Side-chain substitutions in a minibinder against a Pseudomonas HEAT repeat protein

A phenylalanine near the C-terminal end of the target sequence dominates the site, with two binder helices closing around it. The target is a HEAT repeat domain-containing protein from the Pseudomonas aeruginosa group, and the binder is a 77-residue minibinder. All structures and binding changes are computed, and none is confirmed by measurement.

Target: MENVLARIEEENDLNALIELSTHPSAEVRMRSVEKLTQYEPTPDVLSSVRSALSDTDELVRLVSAEALGDWKDLSSESLLDNLLKDPDWLVRGEAAISLEKIGSQKITGIIKKKIKMNITKDEKLRYACAAFIVEKNRCHV

Starting binder: PSEEVRKKQREIWEEFKEELKKWLRSKGYDADKEIDEAESPIDLLNRLAKAVELSRYEKKEIVDMLEEMVKKQKALE

In silico complex, binder last:
Amino acid sequence: MENVLARIEEENDLNALIELSTHPSAEVRMRSVEKLTQYEPTPDVLSSVRSALSDTDELVRLVSAEALGDWKDLSSESLLDNLLKDPDWLVRGEAAISLEKIGSQKITGIIKKKIKMNITKDEKLRYACAAFIVEKNRCHV
Amino acid sequence: PSEEVRKKQREIWEEFKEELKKWLRSKGYDADKEIDEAESPIDLLNRLAKAVELSRYEKKEIVDMLEEMVKKQKALE
């Protein structure tokens, strides 16, 4: 486990990372998807990450939704829309963020109104929790 | 909420901060200062994100601990 995770951080072969995105370990799958976001999304990378939106693990689904939003992958709009009904509330939040990033006209208007106008204290905390999990740490020396 | 409820909620918050410090130390992190100085759940998350390099699984566990604490506070209302 730890050896595979360490190799992901140094791995530059996209095909190796794509293979690791189907690994039995959810943490390996999640870290592989995260590493793939550092590269230009080829068709094979996009296909792999879109498939990861249906992963059994909520953190894999979460980072996959983030990646597709960051890449502005319009082809994943319907997949991300399905994630608005995900059983995990963090995945639902990231799906909404990613739909906004890709410029979904239908979802963007509704989401922006709810986020801006009627955010309760509880919703602010949930948003902060989602951001905490999906944001990469900076190395502090 | 009543004064008694607010006092118990503050106790739950302080107990959570102590549990979080212990949990992070068991993982090899030293974030005691950031946790002690945190005034709210959101402030805490911001301080941790700046001070400690956490894996997403570690971050998810912290969020789960925080959600459990919030549930305890709301049960008093």
């Amino acid at each position: 486990m730890e050896n595979v995770l360490a190799r992901i951080e140094e791995e530059n072969d996209l095909n190796a990372l794509i293979e690791l995105s189907t690994h039995p370990s959810a943490e390996v799958r999640m870290r592989s998807v995260e590493k793939l976001t550092q590269y230009e999304p080829t068709p094979d990378v996009l296909s792999s990450v879109r498939s990861a939106l249906s992963d059994t693990d909520e953190l894999v689904r979460l980072v996959s939704a983030e990646a597709l939003g960051d890449w502005k992958d319009l082809s994943s709009e319907s997949l991300l829309d399905n994630l608005l009904k995900d059983p995990d509330w963090l995945v639902r939040g990231e799906a909404a963020i990613s739909l906004e990033k890709i410029g979904s006209q239908k979802i963007t208007g509704i989401i922006k109104k709810k986020i801006k106008m009627n955010i309760t204290k509880d919703e602010k905390l949930r948003y902060a929790c989602a951001a905490f999990i999906v944001e990469k740490n900076r190395c502090h020396v | 909420p009543s004064e008694e409820v607010r006092k118990k909620q503050r106790e739950i918050w302080e107990e959570f901060k102590e549990e979080l410090k212990k949990w992070l130390r068991s993982k090899g992190y030293d974030a005691d200062k950031e946790i002690d100085e945190a005034e709210s759940p959101i402030d805490l998350l911001n301080r941790l994100a700046k001070a400690v390099e956490l894996s997403r699984y570690e971050k998810k566990e912290i969020v789960d601990m925080l959600e459990e604490m919030v549930k305890k506070q709301k049960a008093l209302e």

Below, binder residues are identified by position, while names such as F132, the phenylalanine in question, always belong to the target.

The first variant combines P to V at position 41, K to Y at 59 and E to F at 67. The proline touches L125 and the glutamate W89, while the lysine hydrogen-bonds to N137 and the backbone of F132 and E135. The predicted effect on binding is unfavorable. No reliable complex emerges, so loss of the lysine's bonds is only a possible cause.

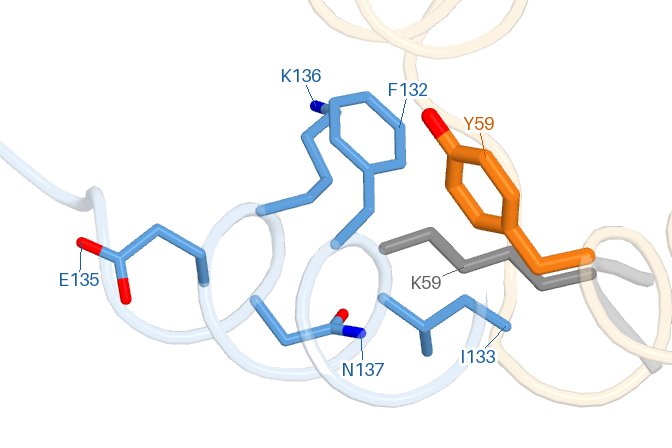
K to Y at position 59 near F132, E135 and N137, with the old side chain gray, the new one orange and target residues blue. The close-ups each come from a single predicted structure, whose polar contacts are dashed; a bond that most other predictions lack is treated as absent in the text.

The next variant has L to F at position 54, R to Y at 56 and K to Y at 60. The leucine's backbone bonds to N137, the arginine forms salt bridges with E34 and E66, and the lysine pairs with E58. We would expect weaker binding than the starting design's. Its placement is uncertain, but removing positive charges from this acidic patch is plausibly costly.

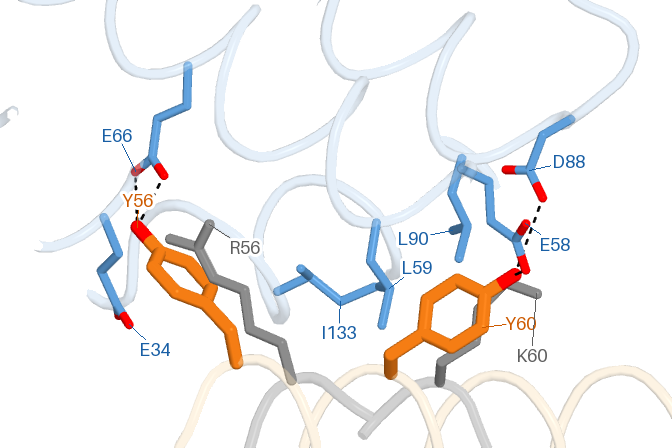
R to Y at position 56 and K to Y at 60, near E34, E58 and E66.

L to M at position 48, A to M at 49 and V to F at 63 all replace residues resting against F132. The predicted outcome is a loss of affinity. The new contacts are unresolved, though larger side chains may crowd the target's ring.

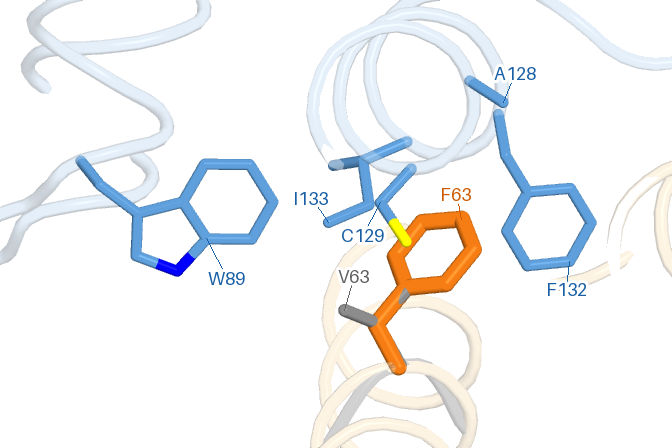
V to F at position 63, overlaid on the earlier pose, near C129, F132 and I133.

L to F at position 45 accompanies K to W at 59. The leucine lies on A128, C129 and F132, and the lysine on F132 and I133. Compared with the starting design, this binder shows a predicted loss of affinity. It finds no dependable position, perhaps because this surface cannot accommodate the added rings.

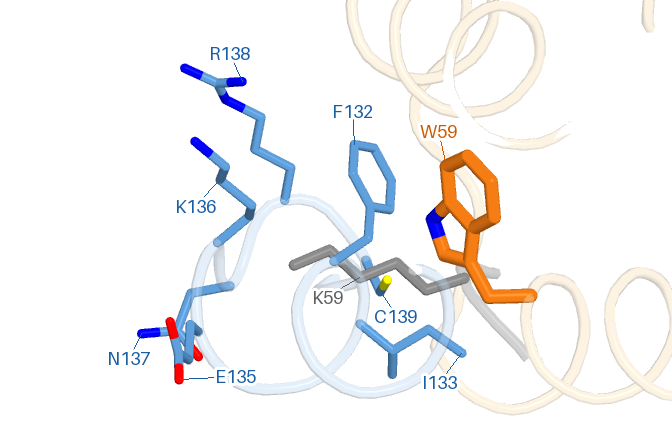
K to W at position 59, beside F132, I133 and E135.

L to Q at position 54 and K to H at 74 alter the loop residue bonded to N137 and the salt-bridge partner of D122. The modelled complex seems more loosely bound. Its geometry is unclear, but a mostly neutral histidine would probably replace lysine's charge poorly.

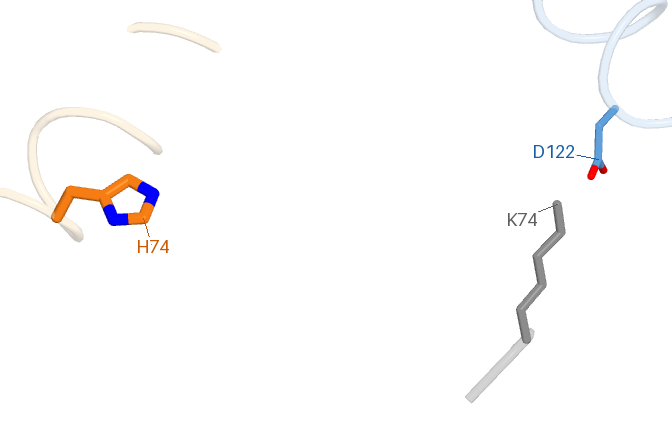
K to H at position 74, overlaid on the earlier pose, near D122.

Another variant carries L to Y at position 45, K to L at 59 and K to S at 74. The first two original residues touch F132, and the third pairs with D122. The computed effect is unfavorable, and the starting design stays in place. Without a trustworthy structure, a buried hydroxyl and the missing lysine bonds are both candidate causes.

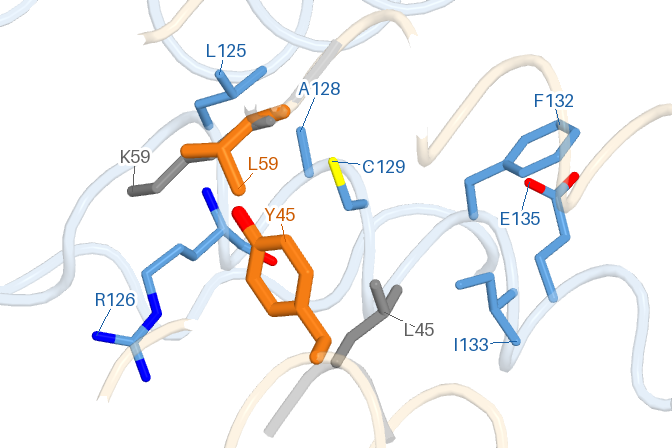
L to Y at position 45 and K to L at 59, near A128, C129 and F132.

Y to R at position 57 is paired with V to A at 63. The tyrosine touches M30 and L59 and hydrogen-bonds to D57 and the E27 backbone, while the valine contacts C129, F132 and I133. We would expect much stronger binding, and this becomes the best design so far.

The arginine forms salt bridges with E27 and D57, and the alanine touches only C129. Elsewhere, position 54 trades N137 for F132, positions 41 and 42 leave L125, and the aspartate at 64 bonds to W89. Better charge pairing or a closer fit of the fourth helix could explain the gain, but the two substitutions are not separated.

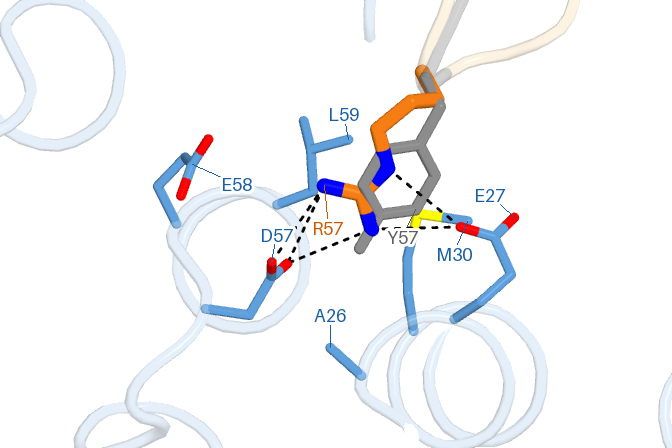
Y to R at position 57, near E27, D57 and L59.

On this new background, A to Y at position 49 and R to F at 57 replace a small neighbor of F132 and the partner of E27 and D57. The predicted outcome is a large loss of affinity. No clear binding mode is found. Tyrosine may be too bulky beside F132, and phenylalanine offers the acids no polar group.

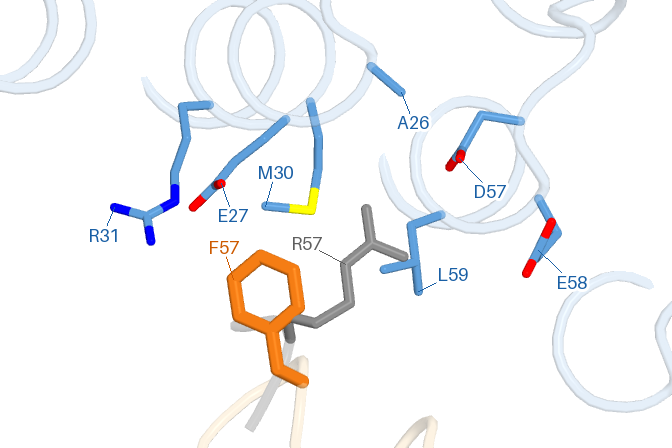
R to F at position 57, near E27, M30 and D57.

R to I at position 57, K to M at 59 and D to V at 64 replace residues bonded to E27 and D57, the F132 backbone, and W89, respectively. Against the best design so far, predicted affinity falls sharply. The binder cannot be placed with confidence, plausibly because none of these nonpolar side chains can reproduce those bonds.

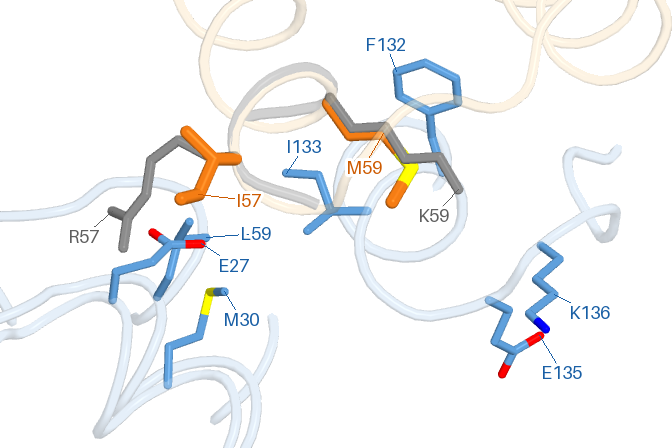
K to M at position 59 and R to I at 57, overlaid on the earlier pose, near E27, L59 and F132.

N to F at position 46 comes with K to S at 60. The asparagine has no consistent target contact, whereas the lysine lies along L59, L90 and I133 and pairs with D88. The modelled complex seems far more loosely bound. Its arrangement is uncertain, but serine probably lacks both the reach and the charge that suit this spot.

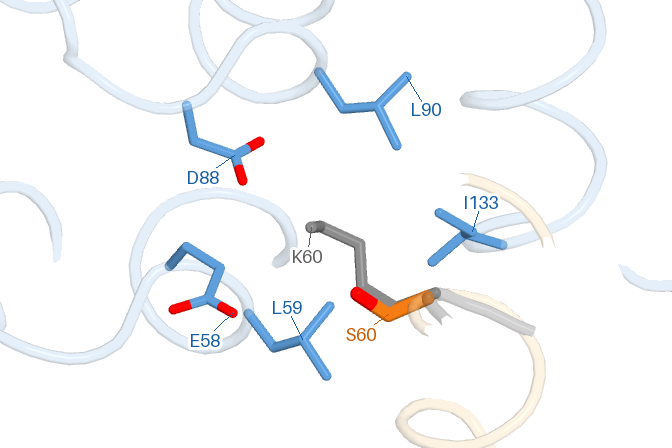
K to S at position 60, overlaid on the earlier pose, near L59, D88 and L90.

The next variant combines R to Y at position 57, E to Y at 67 and V to H at 70. The arginine pairs with E27 and D57, the glutamate touches W89, and the valine touches L125. The predicted effect is strongly favorable, and all three substitutions are carried forward.

The restored tyrosine at 57 hydrogen-bonds to D57, the tyrosine at 67 rests on W89, and the histidine bonds to D122 while keeping L125. The arginine at 56 also gains a salt bridge with E135. Aromatic packing and the histidine's bond are likely contributors, although no single substitution can be credited.

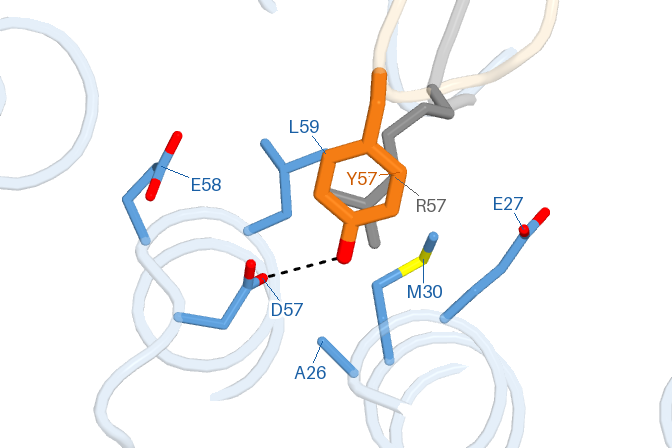
R to Y at position 57, near E27, D57 and L59.

K to R at position 59, A to V at 63 and Y to M at 67 change residues touching F132, C129 and W89, respectively. We would expect much weaker binding than that of the best design so far. Arginine keeps the lysine's bonds, valine adds F132 and I133, and methionine reaches L125, but position 64 loses its bond to W89. The extra contacts apparently fail to offset a poorer fit around that tryptophan.

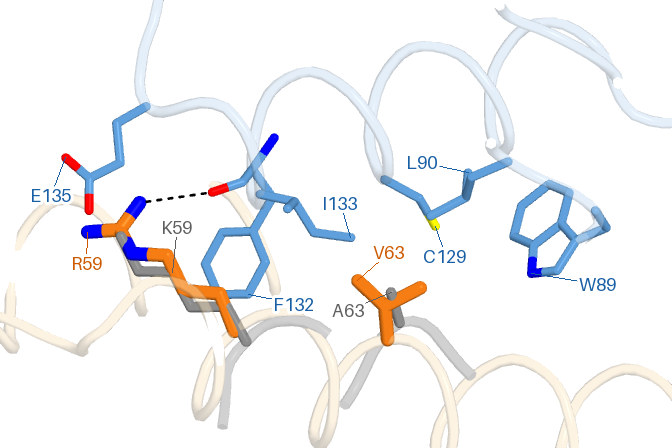
K to R at position 59 and A to V at 63, near C129, F132 and E135.

I to A at position 42 and Y to L at 67 replace the neighbors of A128 and W89. The predicted outcome is a large loss of affinity. Alanine only grazes A128, while leucine still meets W89. Thinner packing at 42, the missing ring at 67, or both may be responsible.

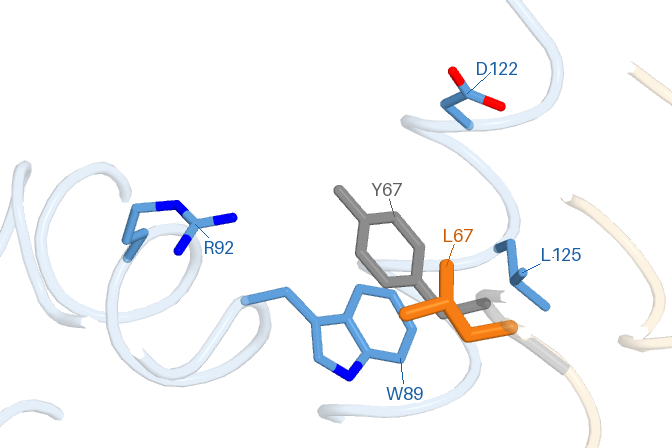
Y to L at position 67, near W89 and L125.

R to E at position 56, L to F at 66 and H to L at 70 are made together. The arginine pairs with E34 and E135 despite nearby R31, the leucine brushes L125 and C129, and the histidine bonds to D122. Relative to the best design so far, this binder shows a large computed loss of affinity. Glutamate pairs with R31 but sits near E27 and E34, and both other new residues rest on L125. Charge repulsion and lost polar bonds probably outweigh the new pairing.

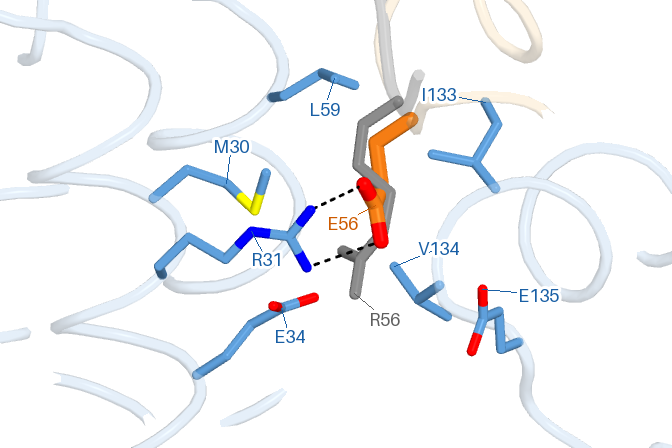
R to E at position 56, near R31, E34 and E135.

I to L at position 12, which has no lasting target contact, accompanies A to V at 63, which touches C129. The modelled complex seems more loosely bound. Position 12 stays out of the interface, while valine also reaches W89, F132 and I133. Crowding at 63 is the likelier cause, though an effect of position 12 on the fold is not excluded.

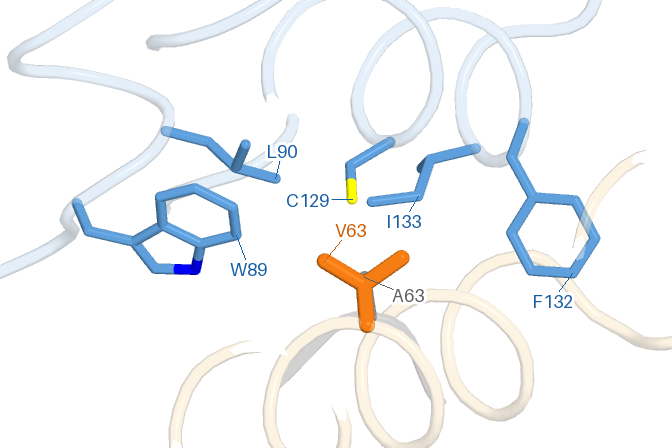
A to V at position 63, near W89, C129, F132 and I133.

Y to F at position 57 and K to I at 59 replace residues bonded to D57 and to F132 and E135, respectively. The predicted effect is strongly unfavorable. No convincing complex is obtained, which may reflect loss of the hydroxyl and amino groups that make those bonds.

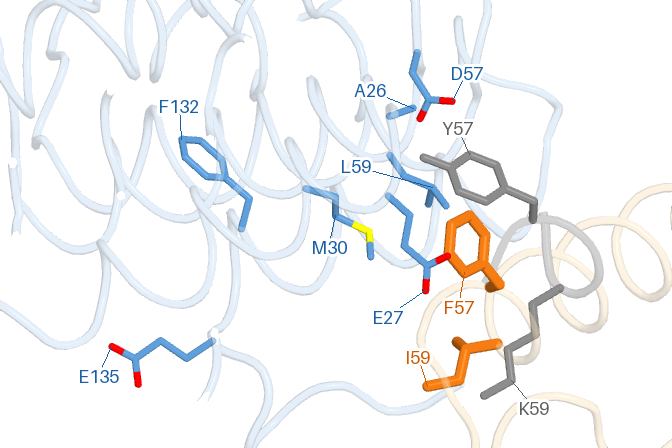
Y to F at position 57 and K to I at 59, near D57, F132 and E135.

I to E at position 42 and Y to K at 67 again change the residues against A128 and W89. We would expect binding far weaker than that of the best design so far. Glutamate only skims K124, L125 and A128, and lysine lies on W89. Charged side chains seem poor replacements for this hydrophobic and aromatic packing.

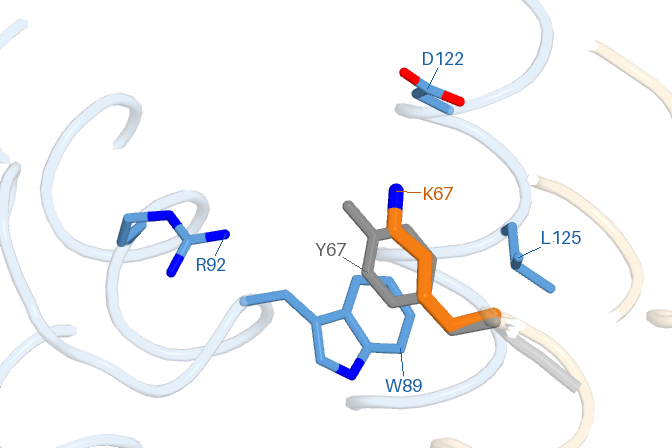
Y to K at position 67, near W89, R92 and L125.

The best design overall is the eleventh variant, predicted to bind far more strongly than the start. Its net substitutions are V to A at position 63, E to Y at 67 and V to H at 70.

Final binder: PSEEVRKKQREIWEEFKEELKKWLRSKGYDADKEIDEAESPIDLLNRLAKAVELSRYEKKEIADMLYEMHKKQKALE

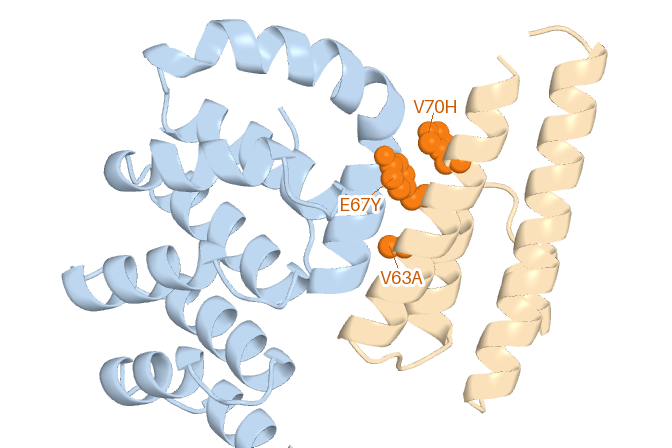
The final complex, with the target pale blue, the binder pale orange and side chains that differ from the start as orange spheres.

The predictions favor an interface carried by the binder's third and fourth helices, although each preference is inferred from combined substitutions. Aliphatic residues at 45, 48, 49, 54 and 62 enclose F132, isoleucine at 42 covers A128, and a small alanine at 63 fits against C129. Tyrosine at 67 and aspartate at 64 engage W89, and histidine at 70 bonds to D122.

Toward the target's acidic residues, the predictions favor long, positive side chains at 56, 59 and 60 and a hydrogen-bond donor, tyrosine or arginine, at 57. They disfavor added bulk around F132, a negative charge at 56, nonpolar replacements at 57 and 59, and removal of the ring at 67.